Interviewer: The target is a Bet v I/Major latex protein domain-containing protein from Apioideae, and the binder is a nanobody, numbered here straight along its chain.
Target sequence: MFGTLSGELEVNAPASALWEVYGSLQLAAIVEKGFTDVLEKIEVVEGDGSVGTVLDIVYRPGVAPFPSYKEKFITIDNEKRIKETLAVEGGYLEMGFDRFFVRLEIIEKDEKSSITRATIEYELKEESAANVSMVSIDALMGIMSIANAHILAKTN
Starting nanobody: QVQLVESGGGLVQAGGSLRLSCAASGRTSSIVAMGWFRQAPGKERDIVAAIYWSGDITYYADSVKGRFTISRDNAKNTVYLQMNSLKPEDTAVYYCNAARGPFLYYEGLSSWGQGTQVTVSS

Co-folded model of the target and the binder:
């Protein structure tokens, strides 16, 4: 089965300020510090924040249905302000997902305001259809909220 | 909203058994995981056991593995914690947590019960 989920936040910050964080390893650092209810750590396994970078997302014991997964940066488009990642090991792939893909977009509204958008695209094996419950846009919305608040504090 | 009602706590001698229940009511269709946490005096609230609707995946803390069993009723939003071979160190308030997304404990996407006291005497 295939599916797509999206969520957006409006934020009174310039698109360039948001992209400096979203398009780099700064986002991972902010999330690691701000999402400690769920996350144990985020490690850079490979790369420097460019395309090909691999992160290991490690959860606190027992608060997620798997202990960790790895995601790979497959797109960083500085002109369109798009970052895309793909699950490449563990977690979702062990739950019957053939593909688990995330797109983060920074959309300029005007010189001082923007929209941050998260999109999940997934492919799930038919025999694992019940596992669709593990797909949650609300978690990504929480990540964006934390990041946007951090960026706002820096720009004011 | 989701309401959680715990039951089954009490006083028991070391080596004894108790069974905790947590029944979810209200807007339960979005619940995808439930778990048990415990808090002893002067300590942080720690996970004990969890069950995820996806694949019936379970988790147990090392301190309870082999002694405690989490289960759920297939037709209900109710989970149970069977606690065997109880030790004084198991004395705590036990809390049920129900998640609307893939993560237990997370305040934005989960709900807590009021807790039930378990006391294990030596």
């Amino acid at each position: 089965m295939f599916g797509t989920l999206s969520g957006e936040l409006e934020v009174n910050a310039p698109a360039s300020a948001l992209w400096e964080v979203y398009g780099s390893l700064q986002l991972a650092a902010i999330v690691e510090k701000g999402f400690t209810d769920v996350l144990e750590k985020i490690e850079v396994v490979e790369g420097d924040g460019s395309v090909g970078t691999v992160l290991d997302i490690v959860y606190r014991p027992g608060v997620a249905p798997f202990p960790s997964y790895k995601e790979k940066f497959i797109t960083i488009d500085n002109e369109k302000r798009i970052k895309e990642t793909l699950a490449v090991e563990g977690g979702y792939l062990e739950m019957g997902f053939d593909r688990f893909f995330v797109r983060l977009e920074i959309i300029e509204k005007d010189e001082k305001s923007s929209i941050t958008r998260a999109t999940i695209e997934y492919e799930l094996k038919e025999e694992s259809a019940a596992n669709v419950s593990m797909v949650s846009i609300d978690a990504l919305m929480g990540i964006m909220s934390i990041a946007n608040a951090h960026i706002l504090a820096k720009t004011n | 909203q989701v309401q959680l009602v715990e039951s089954g706590g009490g006083l028991v001698q070391a080596g004894g058994s108790l069974r905790l229940s947590c029944a979810a009511s209200g807007r339960t269709s979005s619940i995808v995981a439930m778990g048990w946490f415990r808090q002893a005096p002067g300590k942080e609230r720690d996970i004990v056991a969890a069950i995820y609707w996806s694949g019936d995946i379970t988790y147990y803390a090392d301190s309870v593995k082999g002694r405690f069993t989490i289960s759920r009723d297939n037709a209900k939003n109710t989970v149970y914690l069977q606690m065997n071979s109880l030790k004084p160190e198991d004395t705590a308030v036990y809390y049920c947590n129900a998640a609307r997304g893939p993560f237990l404990y997370y305040e934005g996407l989960s709900s807590w019960g009021q807790g039930t006291q378990v006391t294990v005497s030596s």
Everything said here about structure and binding is computed from models, and no experiment has tested it. Round one makes three mutations: Y to F at position 52 and S to A at position 54, both in CDR2, and P to M at position 102 in CDR3. How does the trio fare?

Designer: Together they are predicted to be beneficial, so all three carry forward. Y52 hydrogen-bonds through its side chain to the backbone of the target's G62, V63 and A64; F52 gives that up but still lies against V63, A64 and P65. A54 loses a hydrogen bond to the target's S133 and stays beside N131 and M134. The largest change in contacts is at 102, where P102 touches M134 and S136 while M102 reaches Y59, P65, F66 and Y92. A long, greasy side chain probably suits that hydrophobic patch, though the round can't say which mutation matters most.

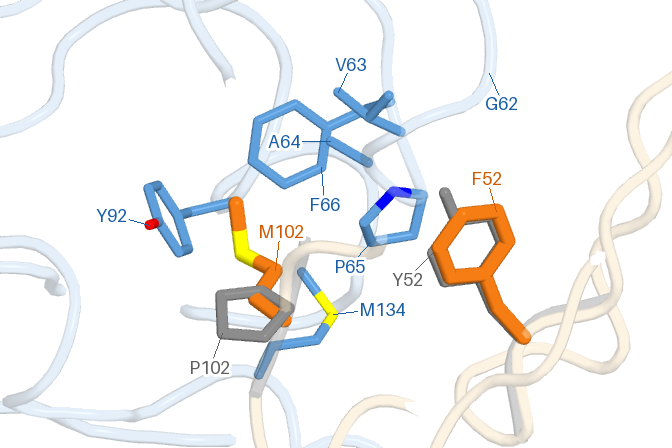
P102M and Y52F near the target's G62, V63, A64, P65, F66, Y92 and M134, with the old side chains gray, the new ones orange and the target's residues blue. Each close-up shows one of several predicted models, with close polar atoms joined by dashes; the description keeps to bonds found in a majority of the models.

Interviewer: Round two goes from A to M at position 54 and from L to V at position 104. Better or worse?

Designer: Much worse: the pair is predicted to be strongly deleterious, and the running best stands. There, A54 sits against the target's N131 and M134, and L104 pairs backbone to backbone with V63. With both mutations, the model finds no dependable placement, so the new contacts can't be read. Methionine is much bigger than alanine, and crowding at 54 is a plausible cause, but V104 arrives at the same time and may share the blame.

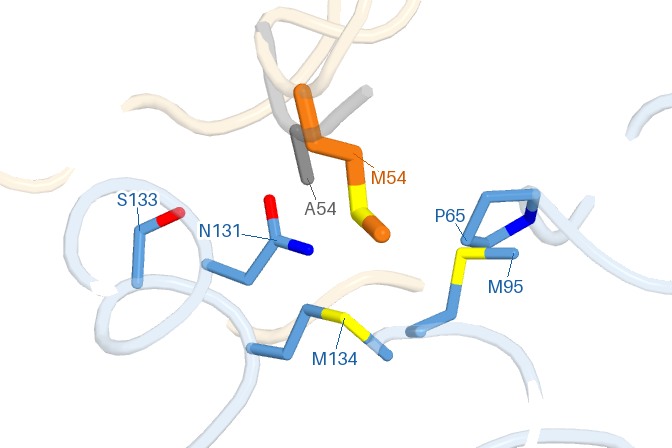
A54M near the target's P65, M95, N131, S133 and M134.

Interviewer: Next come W to F at position 53 in CDR2 and E to K at position 107 in CDR3. What do they do?

Designer: The double mutant is superior by the score, and both changes join the running best. Position 53 has no steady contact with the target before or after. E107 has none either, whereas K107 just grazes the target's D37. Opposite charges there may help a little, but the contact is faint. Nearby, A54 picks up the target's A130 and lets go of M134, and the backbone of G55 loses a hydrogen bond to N131. The contacts don't fully account for the gain.

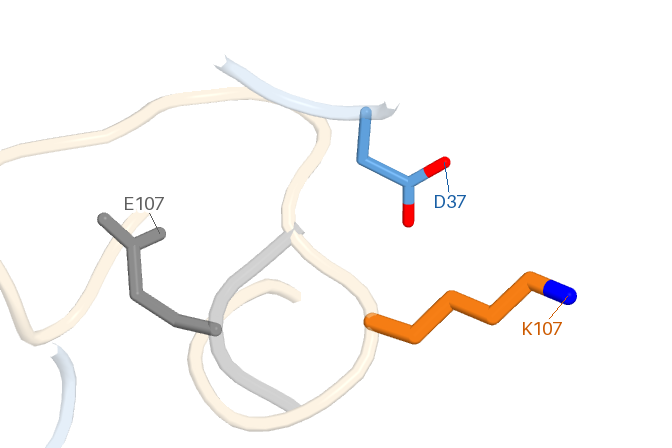
E107K beside the target's D37, with the old binder laid onto the new pose.

Interviewer: Round four stays in CDR3, with F to L at position 103 and L to I at position 104. Does the target tolerate that?

Designer: Not according to the model, which computes the pair to be highly unfavorable; neither is kept. F103 in the running best touches the target's V38, Y59, A64 and A139. L103 keeps the first three and loses A139. I104 holds the same backbone pairing and packing with V63 as L104 does. Away from the mutations, A54 loses A130 and Y105 loses R60. The missing aromatic ring at 103 may matter, yet these modest losses look small beside so large a drop.

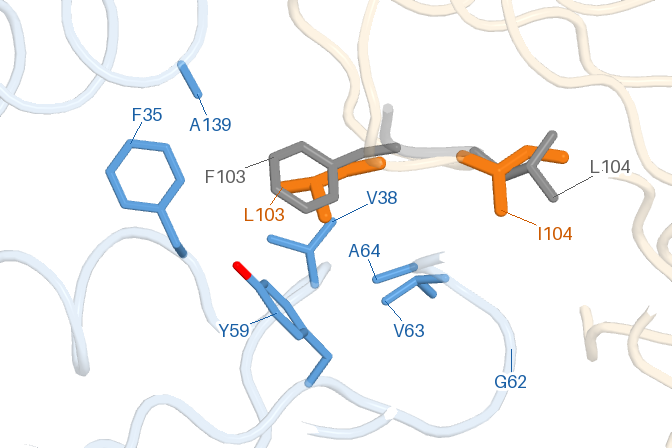
F103L and L104I near the target's F35, V38, Y59, G62, V63, A64 and A139.

Interviewer: Now A to S at position 54 and Y to F at position 59, both in CDR2. Any effect?

Designer: Essentially none: the pair is predicted to be neutral, and the running best stays as it is. S54 keeps A54's contacts with the target's A130 and N131 and adds a hydrogen bond to N131. F59 rests against P61 and G62 just as Y59 does. Tyrosine's hydroxyl makes no recorded contact here, which probably explains why losing it costs so little.

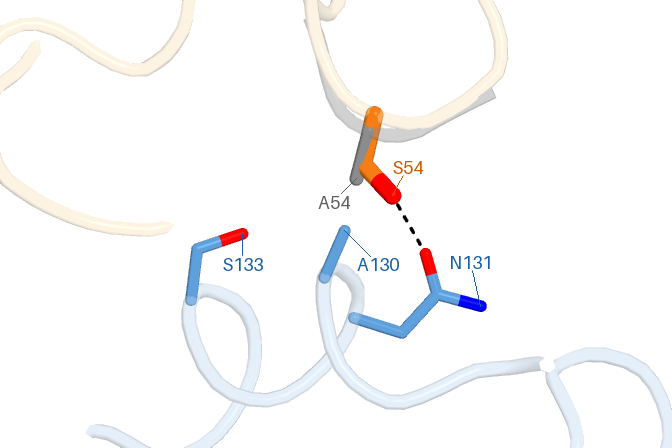
A54S near the target's A130, N131 and S133.

Interviewer: Round six puts L in place of A at position 50 and G in place of F at position 103. What is the verdict?

Designer: Binding is predicted to diminish sharply, so both are dropped. A50 only brushes the target's G62, while F103 covers V38, Y59, A64 and A139. The variant has no reliable pose to compare. Glycine has no side chain to fill the space of a phenylalanine, which is a likely part of the problem, although the bulkier L50 could contribute too.

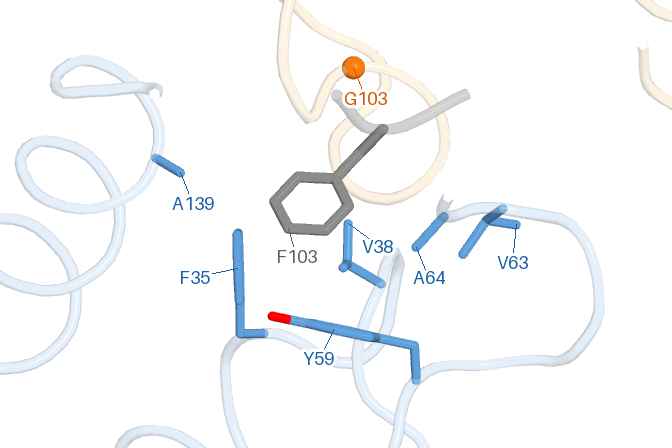
F103G laid onto the earlier design's pose, near the target's F35, V38, Y59, V63, A64 and A139.

Interviewer: What about returning F to Y at position 52 while changing A to I at position 54?

Designer: That combination is inferior by the score, by a clear margin, and the running best holds. Y52 recovers its side-chain hydrogen bonds to the backbone of the target's G62, V63 and A64, and still touches A64 and P65. I54 keeps N131 but loses A130, and Y105 comes away from R60. So the regained hydrogen bonds don't rescue the pair. Isoleucine may simply be too bulky at 54, though the round doesn't separate the two changes.

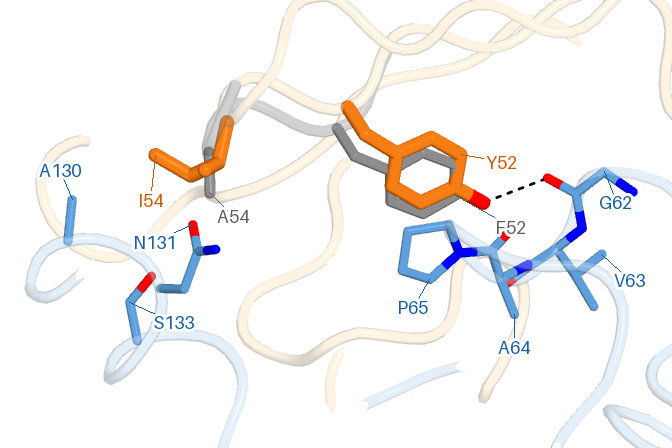
F52Y and A54I near the target's G62, V63, A64, P65, A130, N131 and S133.

Interviewer: Round eight has three mutations in CDR3: M to L at position 102, F to V at position 103, and K back to E at position 107. How do they score?

Designer: They are predicted to be severely deleterious as a set, and none is adopted. M102 spans the target's Y59, P65, F66, Y92 and M134; L102 no longer reaches the last two. V103 keeps V38 and Y59 but gives up A64 and A139. E107 loses the light touch on D37. L109 gains A139, while A54 loses A130 and Y105 loses R60. Smaller side chains at 102 and 103 probably cover less of the greasy surface, but the shares can't be split.

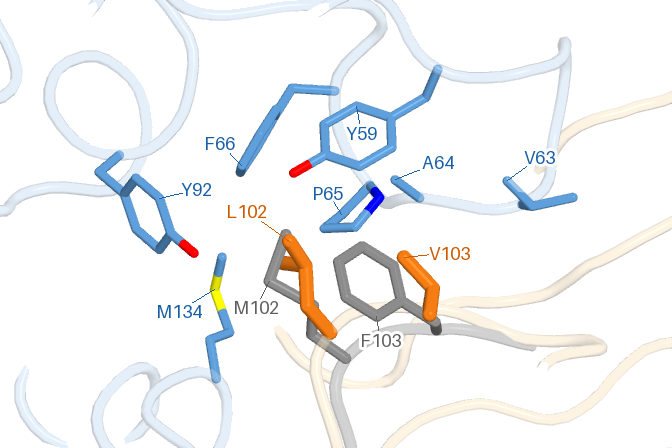
M102L and F103V near the target's Y59, V63, A64, P65, F66, Y92 and M134.

Interviewer: And F to L at position 52, F to N at position 103 and Y to F at position 105?

Designer: This trio is computed to be very unfavorable, and the running best is unchanged. In it, F52 lies on the target's V63, A64 and P65, F103 on V38, Y59, A64 and A139, and Y105 on D37 and R60. The mutant's placement is too uncertain to describe. A polar asparagine is a poor stand-in for a phenylalanine among mostly hydrophobic neighbors, so N103 is one suspect among three.

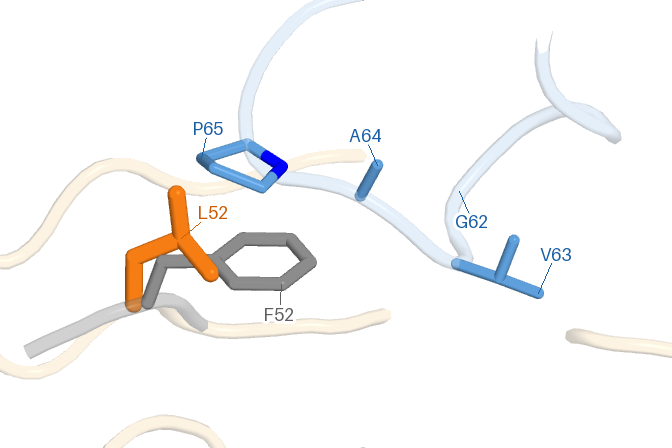
F52L laid onto the earlier design's pose, near the target's G62, V63, A64 and P65.

Interviewer: Round ten pairs F to L at position 52 with M to I at position 102. What does the model say?

Designer: It predicts a steep loss of binding, and both mutations are set aside. F52 touches the target's V63, A64 and P65, while M102 reaches Y59, P65, F66, Y92 and M134. Again no trustworthy pose emerges for the variant. Both replacements remain hydrophobic, so greasiness alone seems not to be enough; the lost ring at 52 or the altered shape at 102 may be to blame.

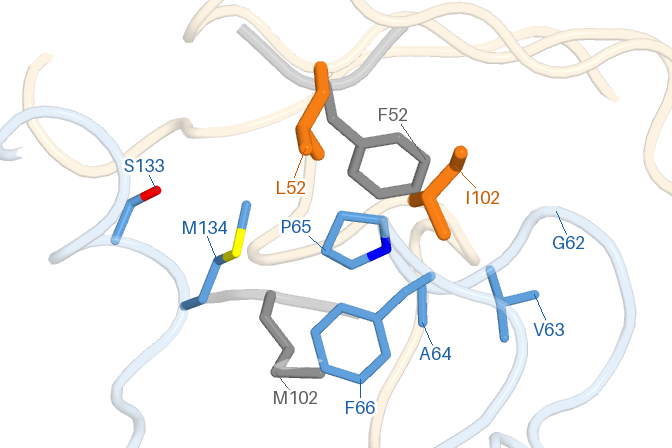
M102I and F52L laid onto the earlier design's pose, near the target's G62, V63, A64, P65, F66, S133 and M134.

Interviewer: Next are G to N at position 101 and L to H at position 109, both in CDR3. Do they help?

Designer: Yes, the pair is predicted to boost binding, and both enter the running best. G101 only skims the target's S133, whereas N101 packs against D138 and hydrogen-bonds to it. L109 already lies against D138; H109 stays there and adds a hydrogen bond. Y106 also gains contact with D138, including a side-chain hydrogen bond to its backbone, and the backbone of K107 now bonds to D37. Polar side chains likely suit the acidic D138 better than glycine or leucine, though the two effects come together.

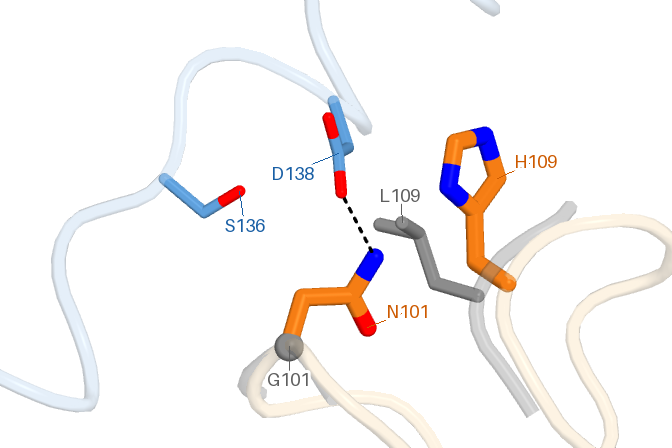
L109H and G101N beside the target's S136 and D138.

Interviewer: Round twelve changes V to F at position 32 in CDR1, I to M at position 57 in CDR2, and K to A at position 107. Where does that land?

Designer: Far below the running best, which stays: the set is predicted to be strongly deleterious. F32 actually gains contacts, adding the target's P65 and M134 to S133, and M57 keeps M95 just as I57 does. A107, however, loses the backbone hydrogen bond to D37. A54 also leaves A130, N101 loses its hydrogen bond to D138, and Y106 no longer packs there. The bulkier F32 may disturb the fit elsewhere, but that is only a guess.

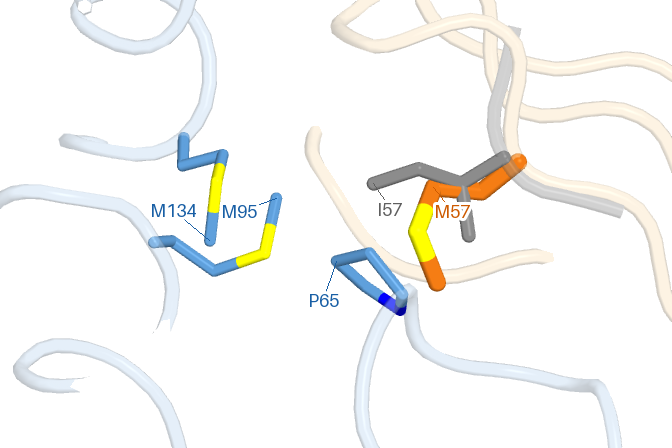
I57M near the target's P65, M95 and M134.

Interviewer: Now I to N at position 57, M to V at position 102 and Y to L at position 106. Does this set work?

Designer: It is computed to be extremely unfavorable, and nothing carries over. N57 has only a light touch on the target's P65 and M95, where I57 packs firmly on M95. V102 keeps P65 and M134 but loses Y59, F66 and Y92. L106 retains V38 alone, giving up F35 and all contact with D138. N101's hydrogen bond to D138 disappears, F103 loses A139, and A54 trades A130 for M134. Valine's shorter side chain plausibly explains the shrunken contact at 102, but all three positions weaken at once.

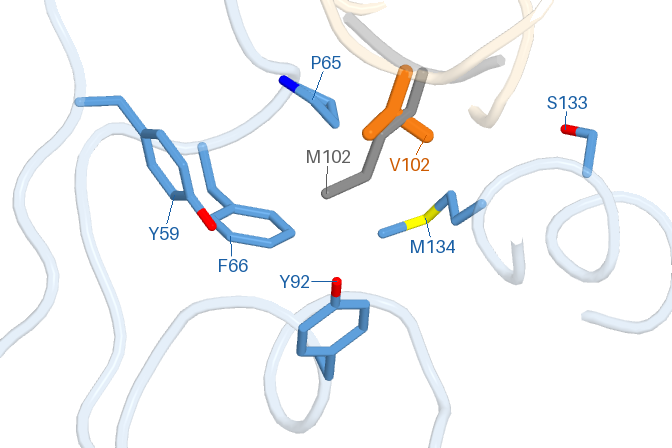
M102V near the target's Y59, P65, F66, Y92, S133 and M134.

Interviewer: What follows from M to R at position 102, Y to L at position 105 and Y to I at position 106?

Designer: A large predicted loss, so the running best remains. It has M102 among the target's Y59, P65, F66, Y92 and M134, Y105 on D37 and R60, and Y106 on F35, V38 and D138. The variant yields no dependable contacts. A charged arginine is likely a poor match for the mostly hydrophobic surroundings of 102, but two tyrosines vanish in the same round.

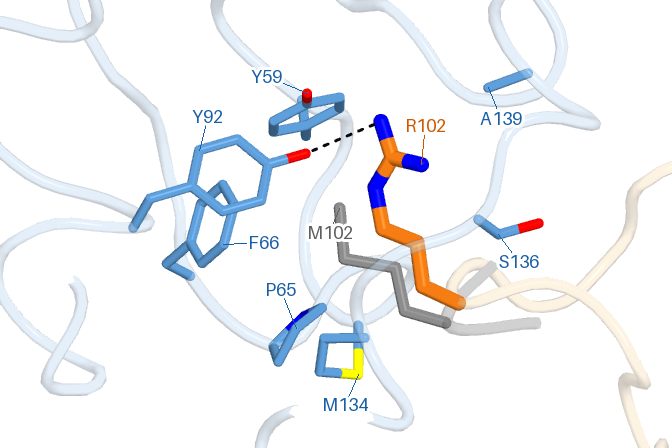
M102R near the target's Y59, P65, F66, Y92, M134, S136 and A139.

Interviewer: Then F to L at position 52 with N to D at position 101?

Designer: The pair is inferior by the score, and heavily so; it is not kept. F52 holds the target's V63, A64 and P65, and N101 hydrogen-bonds to D138. The model can't place the variant with confidence. D101 would put a negative charge near the target's negative D138, a plausible source of repulsion, while L52 removes a ring. Either could matter.

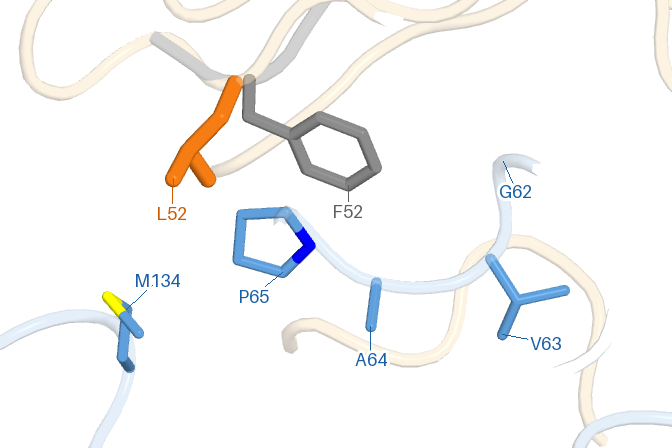
F52L near the target's G62, V63, A64, P65 and M134.

Interviewer: Round sixteen tries A to T at position 54 and F to I at position 103. Is that an improvement?

Designer: No, it is predicted to be markedly deleterious, and the running best stands. T54 keeps the target's N131 but loses A130. I103 stays on V38 and gains V63, yet gives up Y59, A64 and A139. V32 also leaves S133, Y105 leaves R60, and Y106 loses its hydrogen bond to the backbone of D138. Isoleucine is hydrophobic but not aromatic, which may be why it replaces F103 poorly.

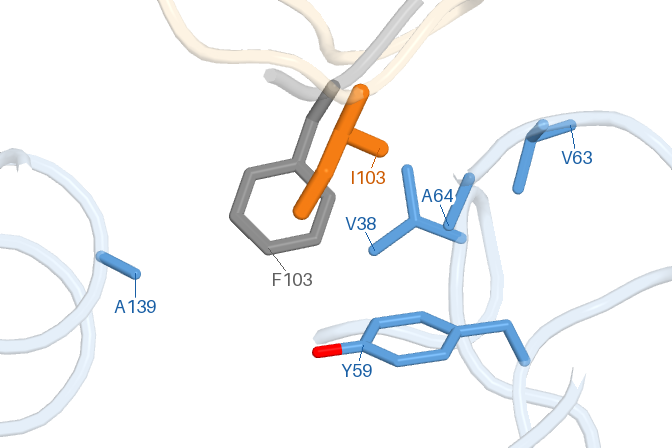
F103I near the target's V38, Y59, V63, A64 and A139.

Interviewer: And Y to I at position 59 with R to S at position 100?

Designer: Binding is predicted to diminish greatly, so neither stays. I59 keeps the target's G62 but loses P61, which I47 picks up instead, and F103 gains V63. Position 100 has no steady contact with the target either way. The flat ring at 59 may be what counts, but the contacts alone don't explain a fall this large.

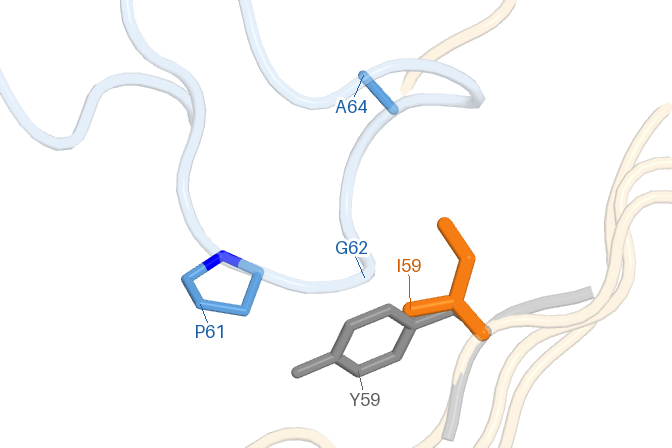
Y59I near the target's P61, G62 and A64.

Interviewer: Round eighteen changes F to Q at position 52 and A to K at position 54. What comes of it?

Designer: The two are computed to be strongly unfavorable together, and the running best survives. F52 covers the target's V63, A64 and P65, and A54 sits by A130 and N131. No reliable pose shows what replaces those contacts. Polar glutamine probably suits the greasy loop badly, and lysine is much larger than alanine, so either may contribute.

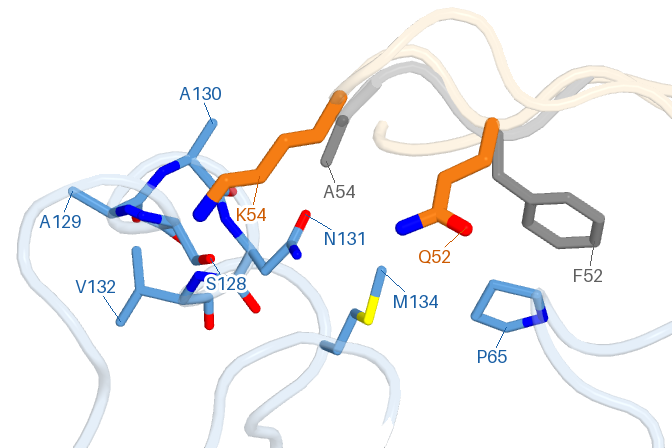
F52Q and A54K laid onto the earlier design's pose, near the target's P65, S128, A129, A130, N131, V132 and M134.

Interviewer: That is the last round. Which design comes out on top?

Designer: The one from round eleven, with F52, F53, A54, N101, M102, K107 and H109. It is predicted to be far better than the starting nanobody.
Best design: QVQLVESGGGLVQAGGSLRLSCAASGRTSSIVAMGWFRQAPGKERDIVAAIFFAGDITYYADSVKGRFTISRDNAKNTVYLQMNSLKPEDTAVYYCNAARNMFLYYKGHSSWGQGTQVTVSS

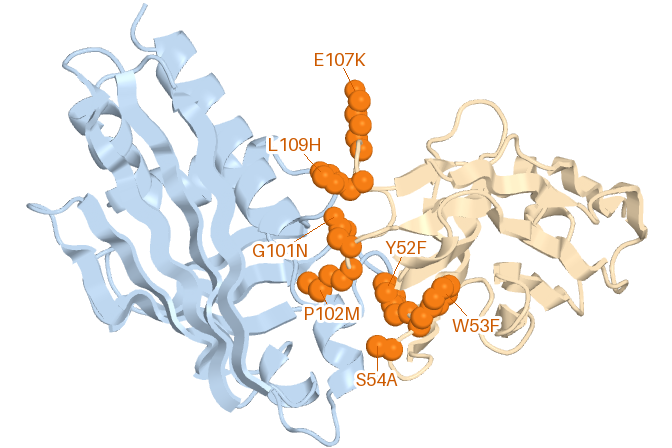
The whole complex, with the target pale blue, the binder pale orange, and the side chains that differ from the start shown as orange spheres.

Interviewer: So what does this target want from a binder?

Designer: The predictions favor a greasy, aromatic center with polar contacts at its edge. At 52, phenylalanine covers the target's V63, A64 and P65; every round with leucine or glutamine there scores far worse. At 103, phenylalanine sits among V38, Y59, A64 and A139, and no round replacing it succeeds. Methionine at 102 reaches across Y59, P65, F66, Y92 and M134, and the rounds with leucine, isoleucine, valine or arginine all fall well short. Those losses always come with other mutations, so the blame stays shared.

Small is favored at 54, where alanine and serine look equivalent and rounds with larger residues lose. At 59, tyrosine and phenylalanine also look interchangeable, while isoleucine appears only in a losing pair. L104, Y105 and Y106 are best left alone on this evidence, though none is tested by itself.

Around the target's D138, the model favors asparagine at 101 and histidine at 109, and lysine at 107 near D37. What to avoid is bulk at 54, lost rings at 52 and 103, and, more tentatively, added negative charge facing D37 or D138.